The target is a DinB-like domain-containing protein from an unclassified Chloroflexota bacterium. Its site is a largely helical surface where methionines, leucines and aromatic rings lie among arginines.

Target sequence: MNEVLGHLIESEKRGFFGRITRTIEQDRPIEEPWDQIAVARERRDCERMVMSLFMEWMGLRRRSLELVRSLTPGQLERACVHGKVGELRVKGLLHEWVHHDRNHTRQLLANVQARVWPHMANSQKFVGE

We begin with this 90-residue minibinder: MSEEEREELLESYLEFSLSLIEIEVISPEFGEEGREYFALRFQPRAERLRRLFERLREENDFDEEEREEFERFFDFAESLIAEFYDRYLR

Predicted complex (target, then binder):
Amino acid sequence: MNEVLGHLIESEKRGFFGRITRTIEQDRPIEEPWDQIAVARERRDCERMVMSLFMEWMGLRRRSLELVRSLTPGQLERACVHGKVGELRVKGLLHEWVHHDRNHTRQLLANVQARVWPHMANSQKFVGE
Amino acid sequence: MSEEEREELLESYLEFSLSLIEIEVISPEFGEEGREYFALRFQPRAERLRRLFERLREENDFDEEEREEFERFFDFAESLIAEFYDRYLR
Repeated sequence: MNEVLGHLIESEKRGFFGRITRTIEQDRPIEEPWDQIAVARERRDCERMVMSLFMEWMGLRRRSLELVRSLTPGQLERACVHGKVGELRVKGLLHEWVHHDRNHTRQLLANVQARVWPHMANSQKFVGE
Repeated sequence: MSEEEREELLESYLEFSLSLIEIEVISPEFGEEGREYFALRFQPRAERLRRLFERLREENDFDEEEREEFERFFDFAESLIAEFYDRYLR
């Protein structure tokens, strides 16, 4: 549980909030994938209280939502260049964020119900999608 | 808290948290009707989380440290709920 929460936090922080922030501040910045394994190792989420992780995530979610509210139509059209995906527009990053969050939420709930805790980074097919 | 209570909190919080980004990211694309649809999805998730916190508070004998963390989390969640009610549900 803790490690999955940590992944959701870092994905939002690095993959969405940080990437959108750089994309509205710079002209077509180069965006690289981040090292999920190294970040998880540095976070040590299994050593933390789960309530503290929920609070960290909720705080980050508030900041992310404030950023979204601030975006102008012109900013939504700005783009970055991802080394593996190519051009990503801010409005596309927002939709990917919602999709990513929906998928992980369903994966977490399915794993809890099945009493199975696989490696959450695997491409596990979601039940009912 | 029992394992079942933690799982219930996880489920309730995840659904609540998802509803926040659905309102802010998706609802603007569908005009007033879309905003109303997503606000109506938010409301029951927020109320479920509130009721869950009340039940957990009543059913658990928290020590001082546990109570401080629980109440901080509830206060933070309540702040977000109130903000979204003011903005989207009046």

The binder meets the site with helices 1 and 3. Every mutation is made in the binder and judged against the parent sequence, the best design so far. All structures and binding outcomes here are computed predictions, not measurements.

Problem: Determine whether the design with Glu22Trp and Glu24Gln retains, exceeds, or falls short of the parent sequence's binding.

Solution: It is predicted to fall far short. On helix 1, Glu22 forms a salt bridge with target Arg102, and Glu24 with target Arg69. Both bridges vanish and the binder shifts, with the tryptophan against target His95 and Val98 and the glutamine hydrogen-bonded to the backbone of target Val68. Lost charge pairing is a likely cause.

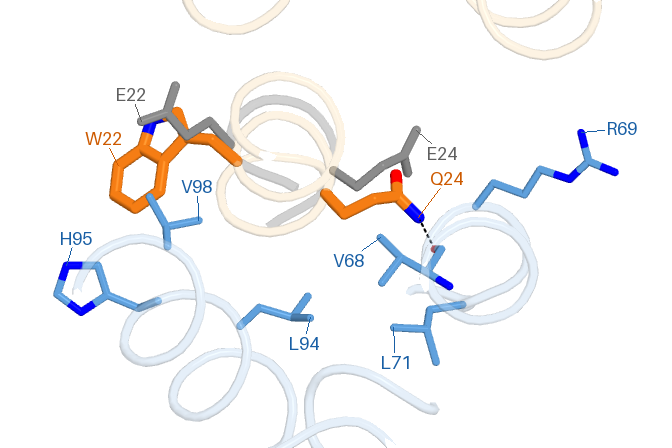
Glu22Trp and Glu24Gln near target Val68, Arg69, His95 and Val98, with the old binder laid onto the new pose, old side chains gray, new ones orange and target residues blue. Here and below, any dashes link polar atoms that lie close in one sampled model; the description keeps to bonds found in a majority of the models.

Problem: Do Leu20Gln and Glu24Asp make this a weaker binder?

Solution: Yes, far weaker in the prediction. Both original helix 1 residues rest on target Leu65, and the glutamate also pairs with target Arg69. The design cannot be placed reliably, so we can only infer that added polarity or shorter reach suits this patch poorly.

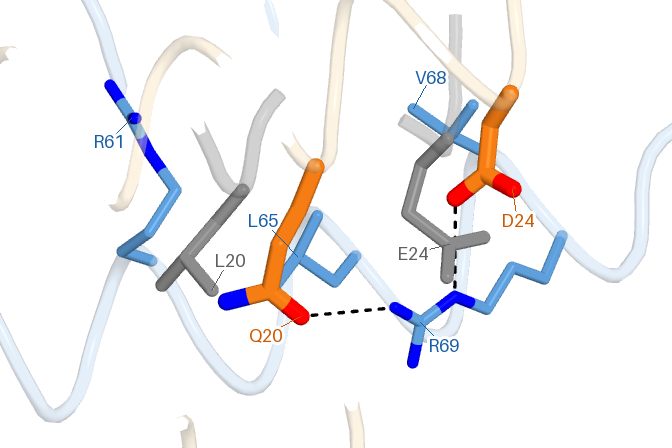
Leu20Gln and Glu24Asp beside target Arg61, Leu65 and Arg69.

Problem: How does Glu7Met stack up against the parent sequence?

Solution: Far behind on predicted binding. Glu7, early in helix 1, touches target Val112 and pairs with target Arg115. Methionine cannot form that salt bridge, which may explain the drop, though no trustworthy pose emerges.

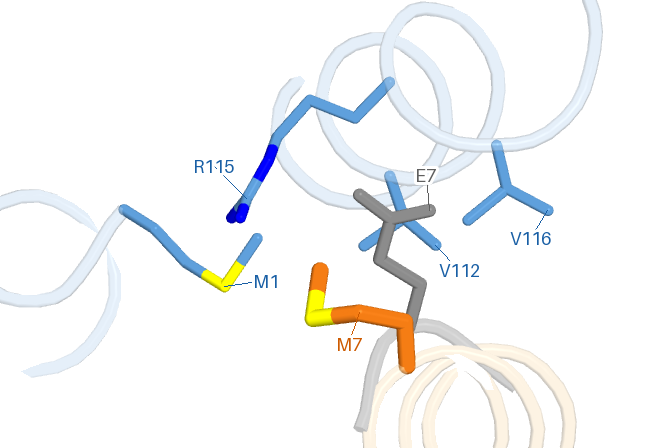
Glu7Met near target Val112 and Arg115.

Problem: After Glu11Lys, does binding go down?

Solution: No, it is predicted to stay about level. Either side chain lies against target Leu109 from helix 1, suggesting that the carbon stem matters more here than the charge. We keep Glu11.

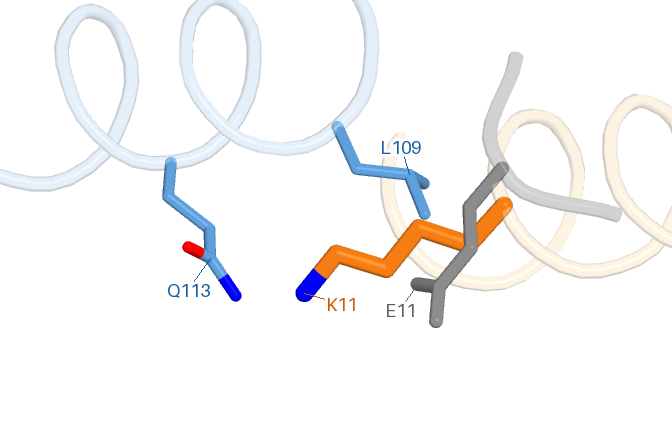
Glu11Lys beside target Leu109 and Gln113.

Problem: Choose one label for Ile21Gln with Glu83Tyr: beneficial, detrimental, or neutral.

Solution: Strongly detrimental, as modelled. Ile21 on helix 1 nestles among target Arg61, Leu65 and Trp97, while Glu83 on helix 3 bridges target Arg62 and Arg69. The new placement is uncertain. Making a packed side chain polar or removing the charge could each be responsible.

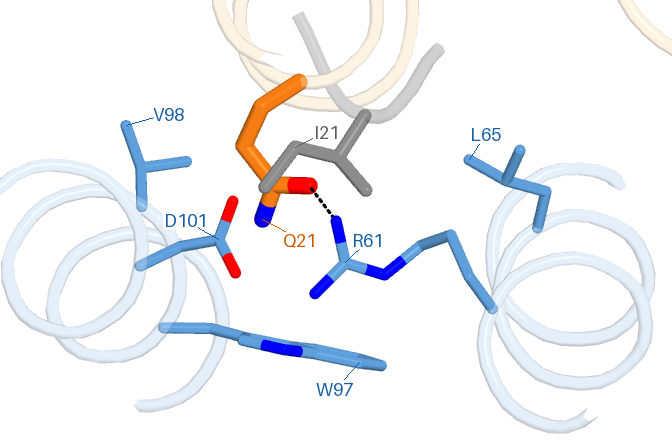
Ile21Gln among target Arg61, Leu65 and Trp97.

Problem: Determine whether Glu29Leu with Glu83Arg retains, exceeds, or falls short of the parent sequence's binding.

Solution: Computed binding falls far short, with no dependable pose. Leucine cannot make the hydrogen bond from Glu29, on helix 1, to target His95. The binder's Arg83 would face target Arg62 and Arg69, plausibly turning attraction into repulsion.

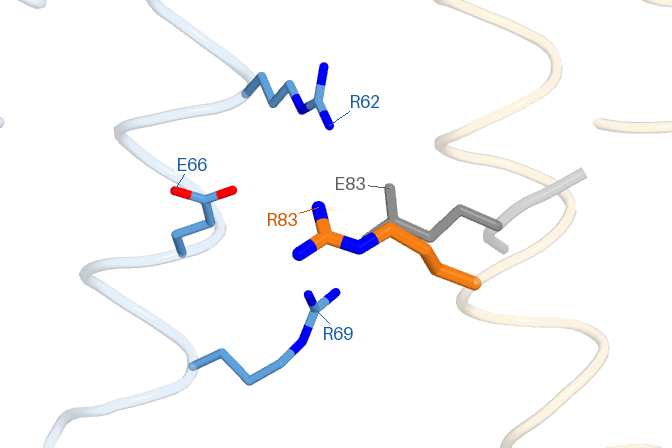
Glu83Arg near target Arg62, Glu66 and Arg69.

Problem: Do Leu10Asn and Leu18Thr make this a weaker binder?

Solution: No, a stronger one by prediction, and both carry forward. On helix 1, Asn10 keeps the leucine's contact with target Phe54 but leaves target Met1. Thr18 stays against target Asp101 but leaves target Arg102. A small polar residue may suit those charged neighbors, but the contacts do not clearly explain the gain, and neither mutation is tested alone.

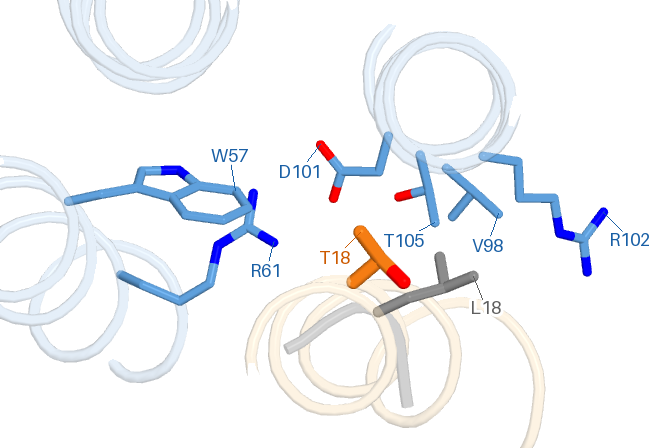
Leu18Thr near target Asp101, Arg102 and Thr105.

Problem: How does Arg72Leu with Glu83Asp compare with the new parent sequence?

Solution: Its modelled binding is far behind. On helix 3, Leu72 settles onto target Met55, which the arginine only grazes. Asp83 keeps the bridge to target Arg69 but loses target Arg62, suggesting that this position needs glutamate's length as well as its charge.

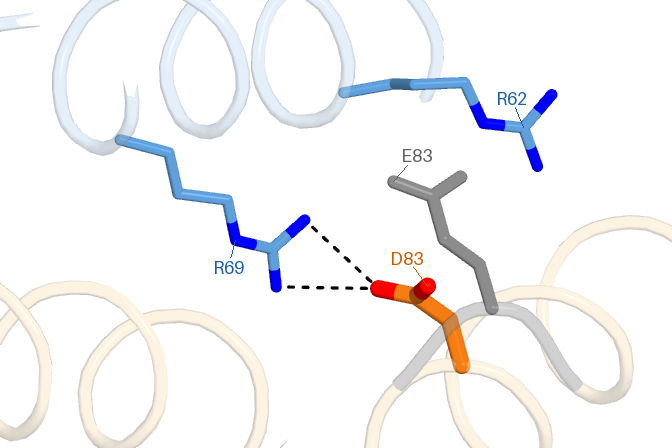
Glu83Asp beside target Arg62 and Arg69.

Problem: With Glu15Leu, Ile21Val and Arg72Lys, does binding drop?

Solution: Yes, it is predicted to drop steeply. Binder position 15, on helix 1, still touches target Leu109, and Lys72 rests on target Met55. The smaller Val21 trades target Leu65 for target Val98, while the binder's Thr18 loses target Asp101. Disturbed packing along helix 1 is one possible cause.

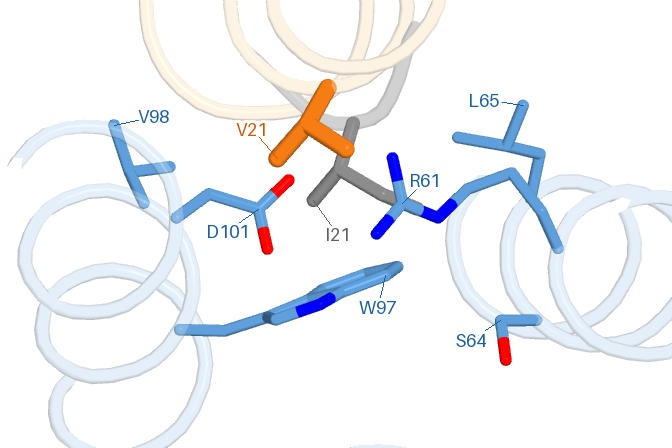
Ile21Val among target Leu65, Trp97 and Val98.

Problem: Choose a label for Glu22Asp, Arg41His and Phe84Tyr together: beneficial, detrimental, or neutral.

Solution: Highly detrimental in the prediction. Asp22 still pairs with target Arg102 but no longer reaches target Val98. On helix 2, His41 removes a positive charge near target Arg102 and makes no lasting contact. On helix 3, Tyr84 exchanges packing against target Leu65 for a hydrogen bond to target Arg69. Helix 1 also loses contacts with target His95, so lost packing may outweigh any electrostatic relief.

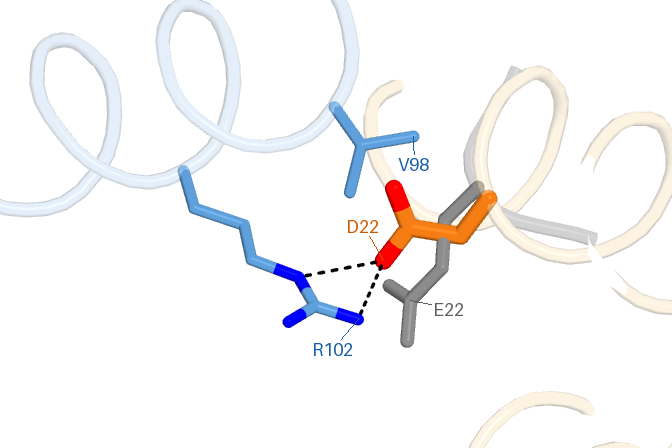
Glu22Asp beside target Val98 and Arg102.

Problem: Determine whether Arg6Ala retains, exceeds, or falls short of the parent sequence's binding.

Solution: It is predicted to fall short. Neither residue at this helix 1 position holds a stable contact with the target. The binder's distant Val25 loses target His95, but the contacts offer no direct explanation.

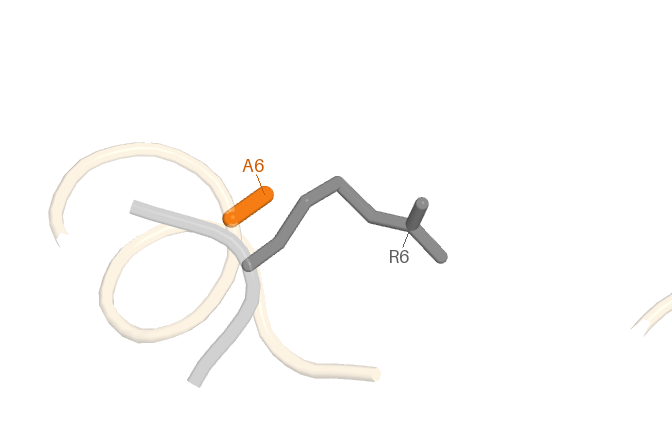
Arg6Ala, with no target residue near enough to draw.

Problem: Do Leu20Ile, Ile21Lys and Phe76Leu weaken the binder?

Solution: Yes, greatly, by computation. In the parent sequence, Leu20 lies across target Met58, Arg61 and Leu65, and Phe76 on helix 3 touches target Met58. The design has no reliable pose, but Lys21 would bring positive charge beside target Arg61 where isoleucine packs, making it a reasonable suspect.

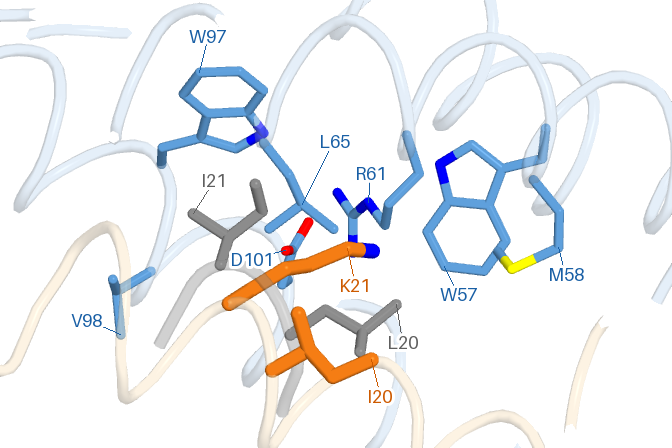
Leu20Ile and Ile21Lys laid onto the earlier design's pose, near target Met58, Arg61, Leu65 and Trp97.

Problem: How does Phe76Leu alone stack up against the parent sequence?

Solution: Ahead on predicted binding, so it carries forward. Leu76 keeps target Met58 and adds target Met55, while the binder's Asn10 gains target Val50. Leucine seems to fit these flexible methionines better than a flat ring does. The previous design's loss therefore probably arises at binder position 20 or 21.

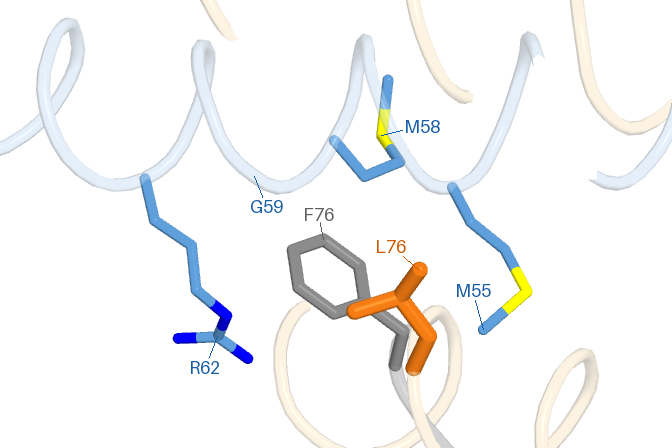
Phe76Leu beside target Met55 and Met58.

Problem: After Arg41Asp and Ser79Glu, does binding go down?

Solution: Yes, predicted binding goes down. Asp41 replaces a like-charge encounter with a salt bridge to target Arg102, and Glu79 on helix 3 turns serine's hydrogen bond with target Arg62 into another. These attractive contacts do not explain the loss, although exposed salt bridges often barely repay the cost of shedding water.

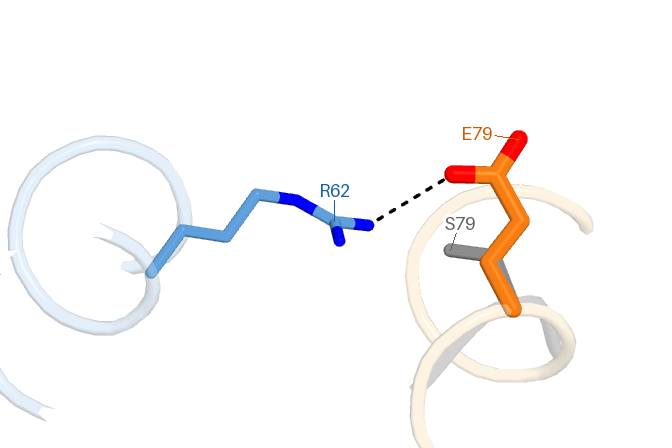
Ser79Glu beside target Arg62.

Problem: Which label fits Glu7Met, Ile21Leu and Glu69Leu together: beneficial, detrimental, or neutral?

Solution: Severely detrimental, as computed. Met7 touches target Val112 but gives up the bridge to target Arg115. Leu21, like valine earlier, trades target Leu65 for target Val98. On helix 3, Leu69 extends the glutamate's contact with target Met51 to target Met49 and Ser52. Since Glu7Met does poorly alone, it probably contributes here.

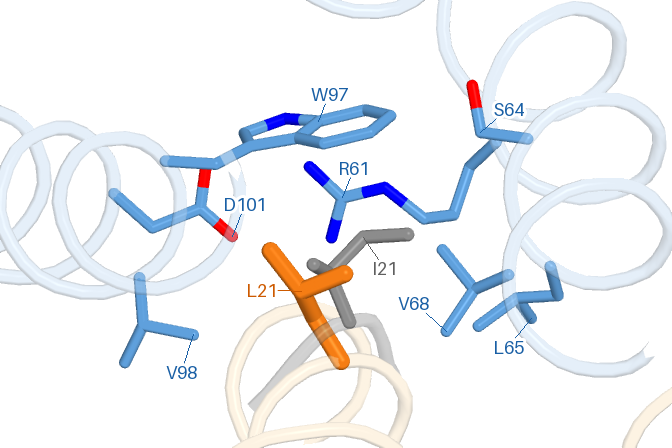
Ile21Leu among target Arg61, Leu65, Trp97 and Val98.

Problem: Determine whether the design with Pro28Val, Ala77Ser and Phe84Ile retains, exceeds, or falls short of the parent sequence's binding.

Solution: It is predicted to exceed it, and all three are kept. On helix 1, Val28 reaches target Val68 and Leu71, whereas proline has no lasting contact. On helix 3, position 77 stays out of steady contact, and Ile84 leaves target Leu65 and only brushes target Arg69. The new hydrophobic contact is an appealing explanation, but no design isolates it.

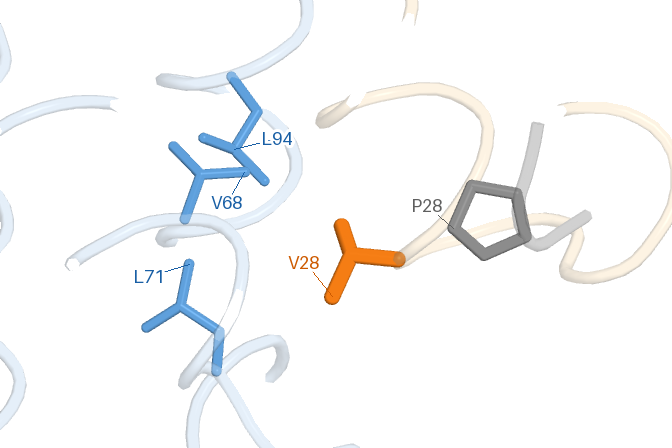
Pro28Val near target Val68, Leu71 and Leu94, with the old binder laid onto the new pose.

This design is the best overall, with a confidently modelled interface and far better predicted binding than the start. It carries Leu10Asn, Leu18Thr, Pro28Val, Phe76Leu, Ala77Ser and Phe84Ile.

Final sequence: MSEEEREELNESYLEFSTSLIEIEVISVEFGEEGREYFALRFQPRAERLRRLFERLREENDFDEEEREEFERFFDLSESLIAEIYDRYLR

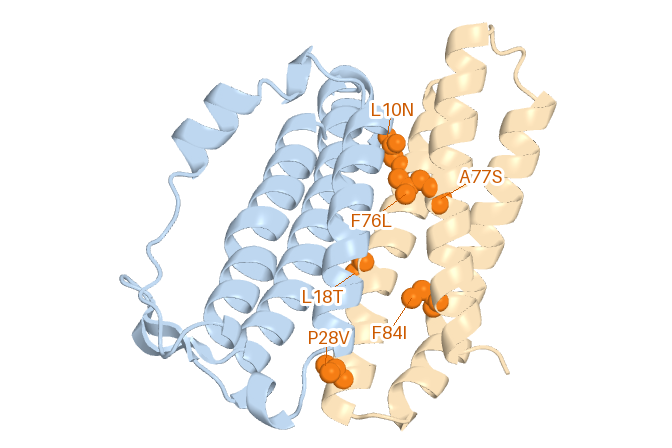
The final complex, with the target pale blue, the binder pale orange and side chains that differ from the start as orange spheres.

What, then, does this target want? The predictions favor a hydrophobic face across binder helices 1 and 3. Tyr13, Phe73, Leu76 and Leu80 cover the patch formed by target Phe54, Met55 and Met58, with leucine preferred to phenylalanine at binder position 76. The binder's Leu20 and Ile21 cover target Arg61, Leu65 and Trp97, and its Val28 extends the face to target Val68 and Leu71. Small polar residues at binder positions 10 and 18 are favored as a pair.

Around that face, the predictions favor glutamates at binder positions 22, 24 and 83, reaching target Arg102, Arg69 and Arg62. They also favor an acid near target Arg115, supplied by the binder's Glu7 at first and its Glu3 in the final model. They argue against shortening or neutralizing those glutamates and against replacing Ile21, although most of that evidence comes from combined mutations. They also favor keeping the binder's Arg6, despite its lack of steady contacts, and give no support to adding an acid beside every target arginine.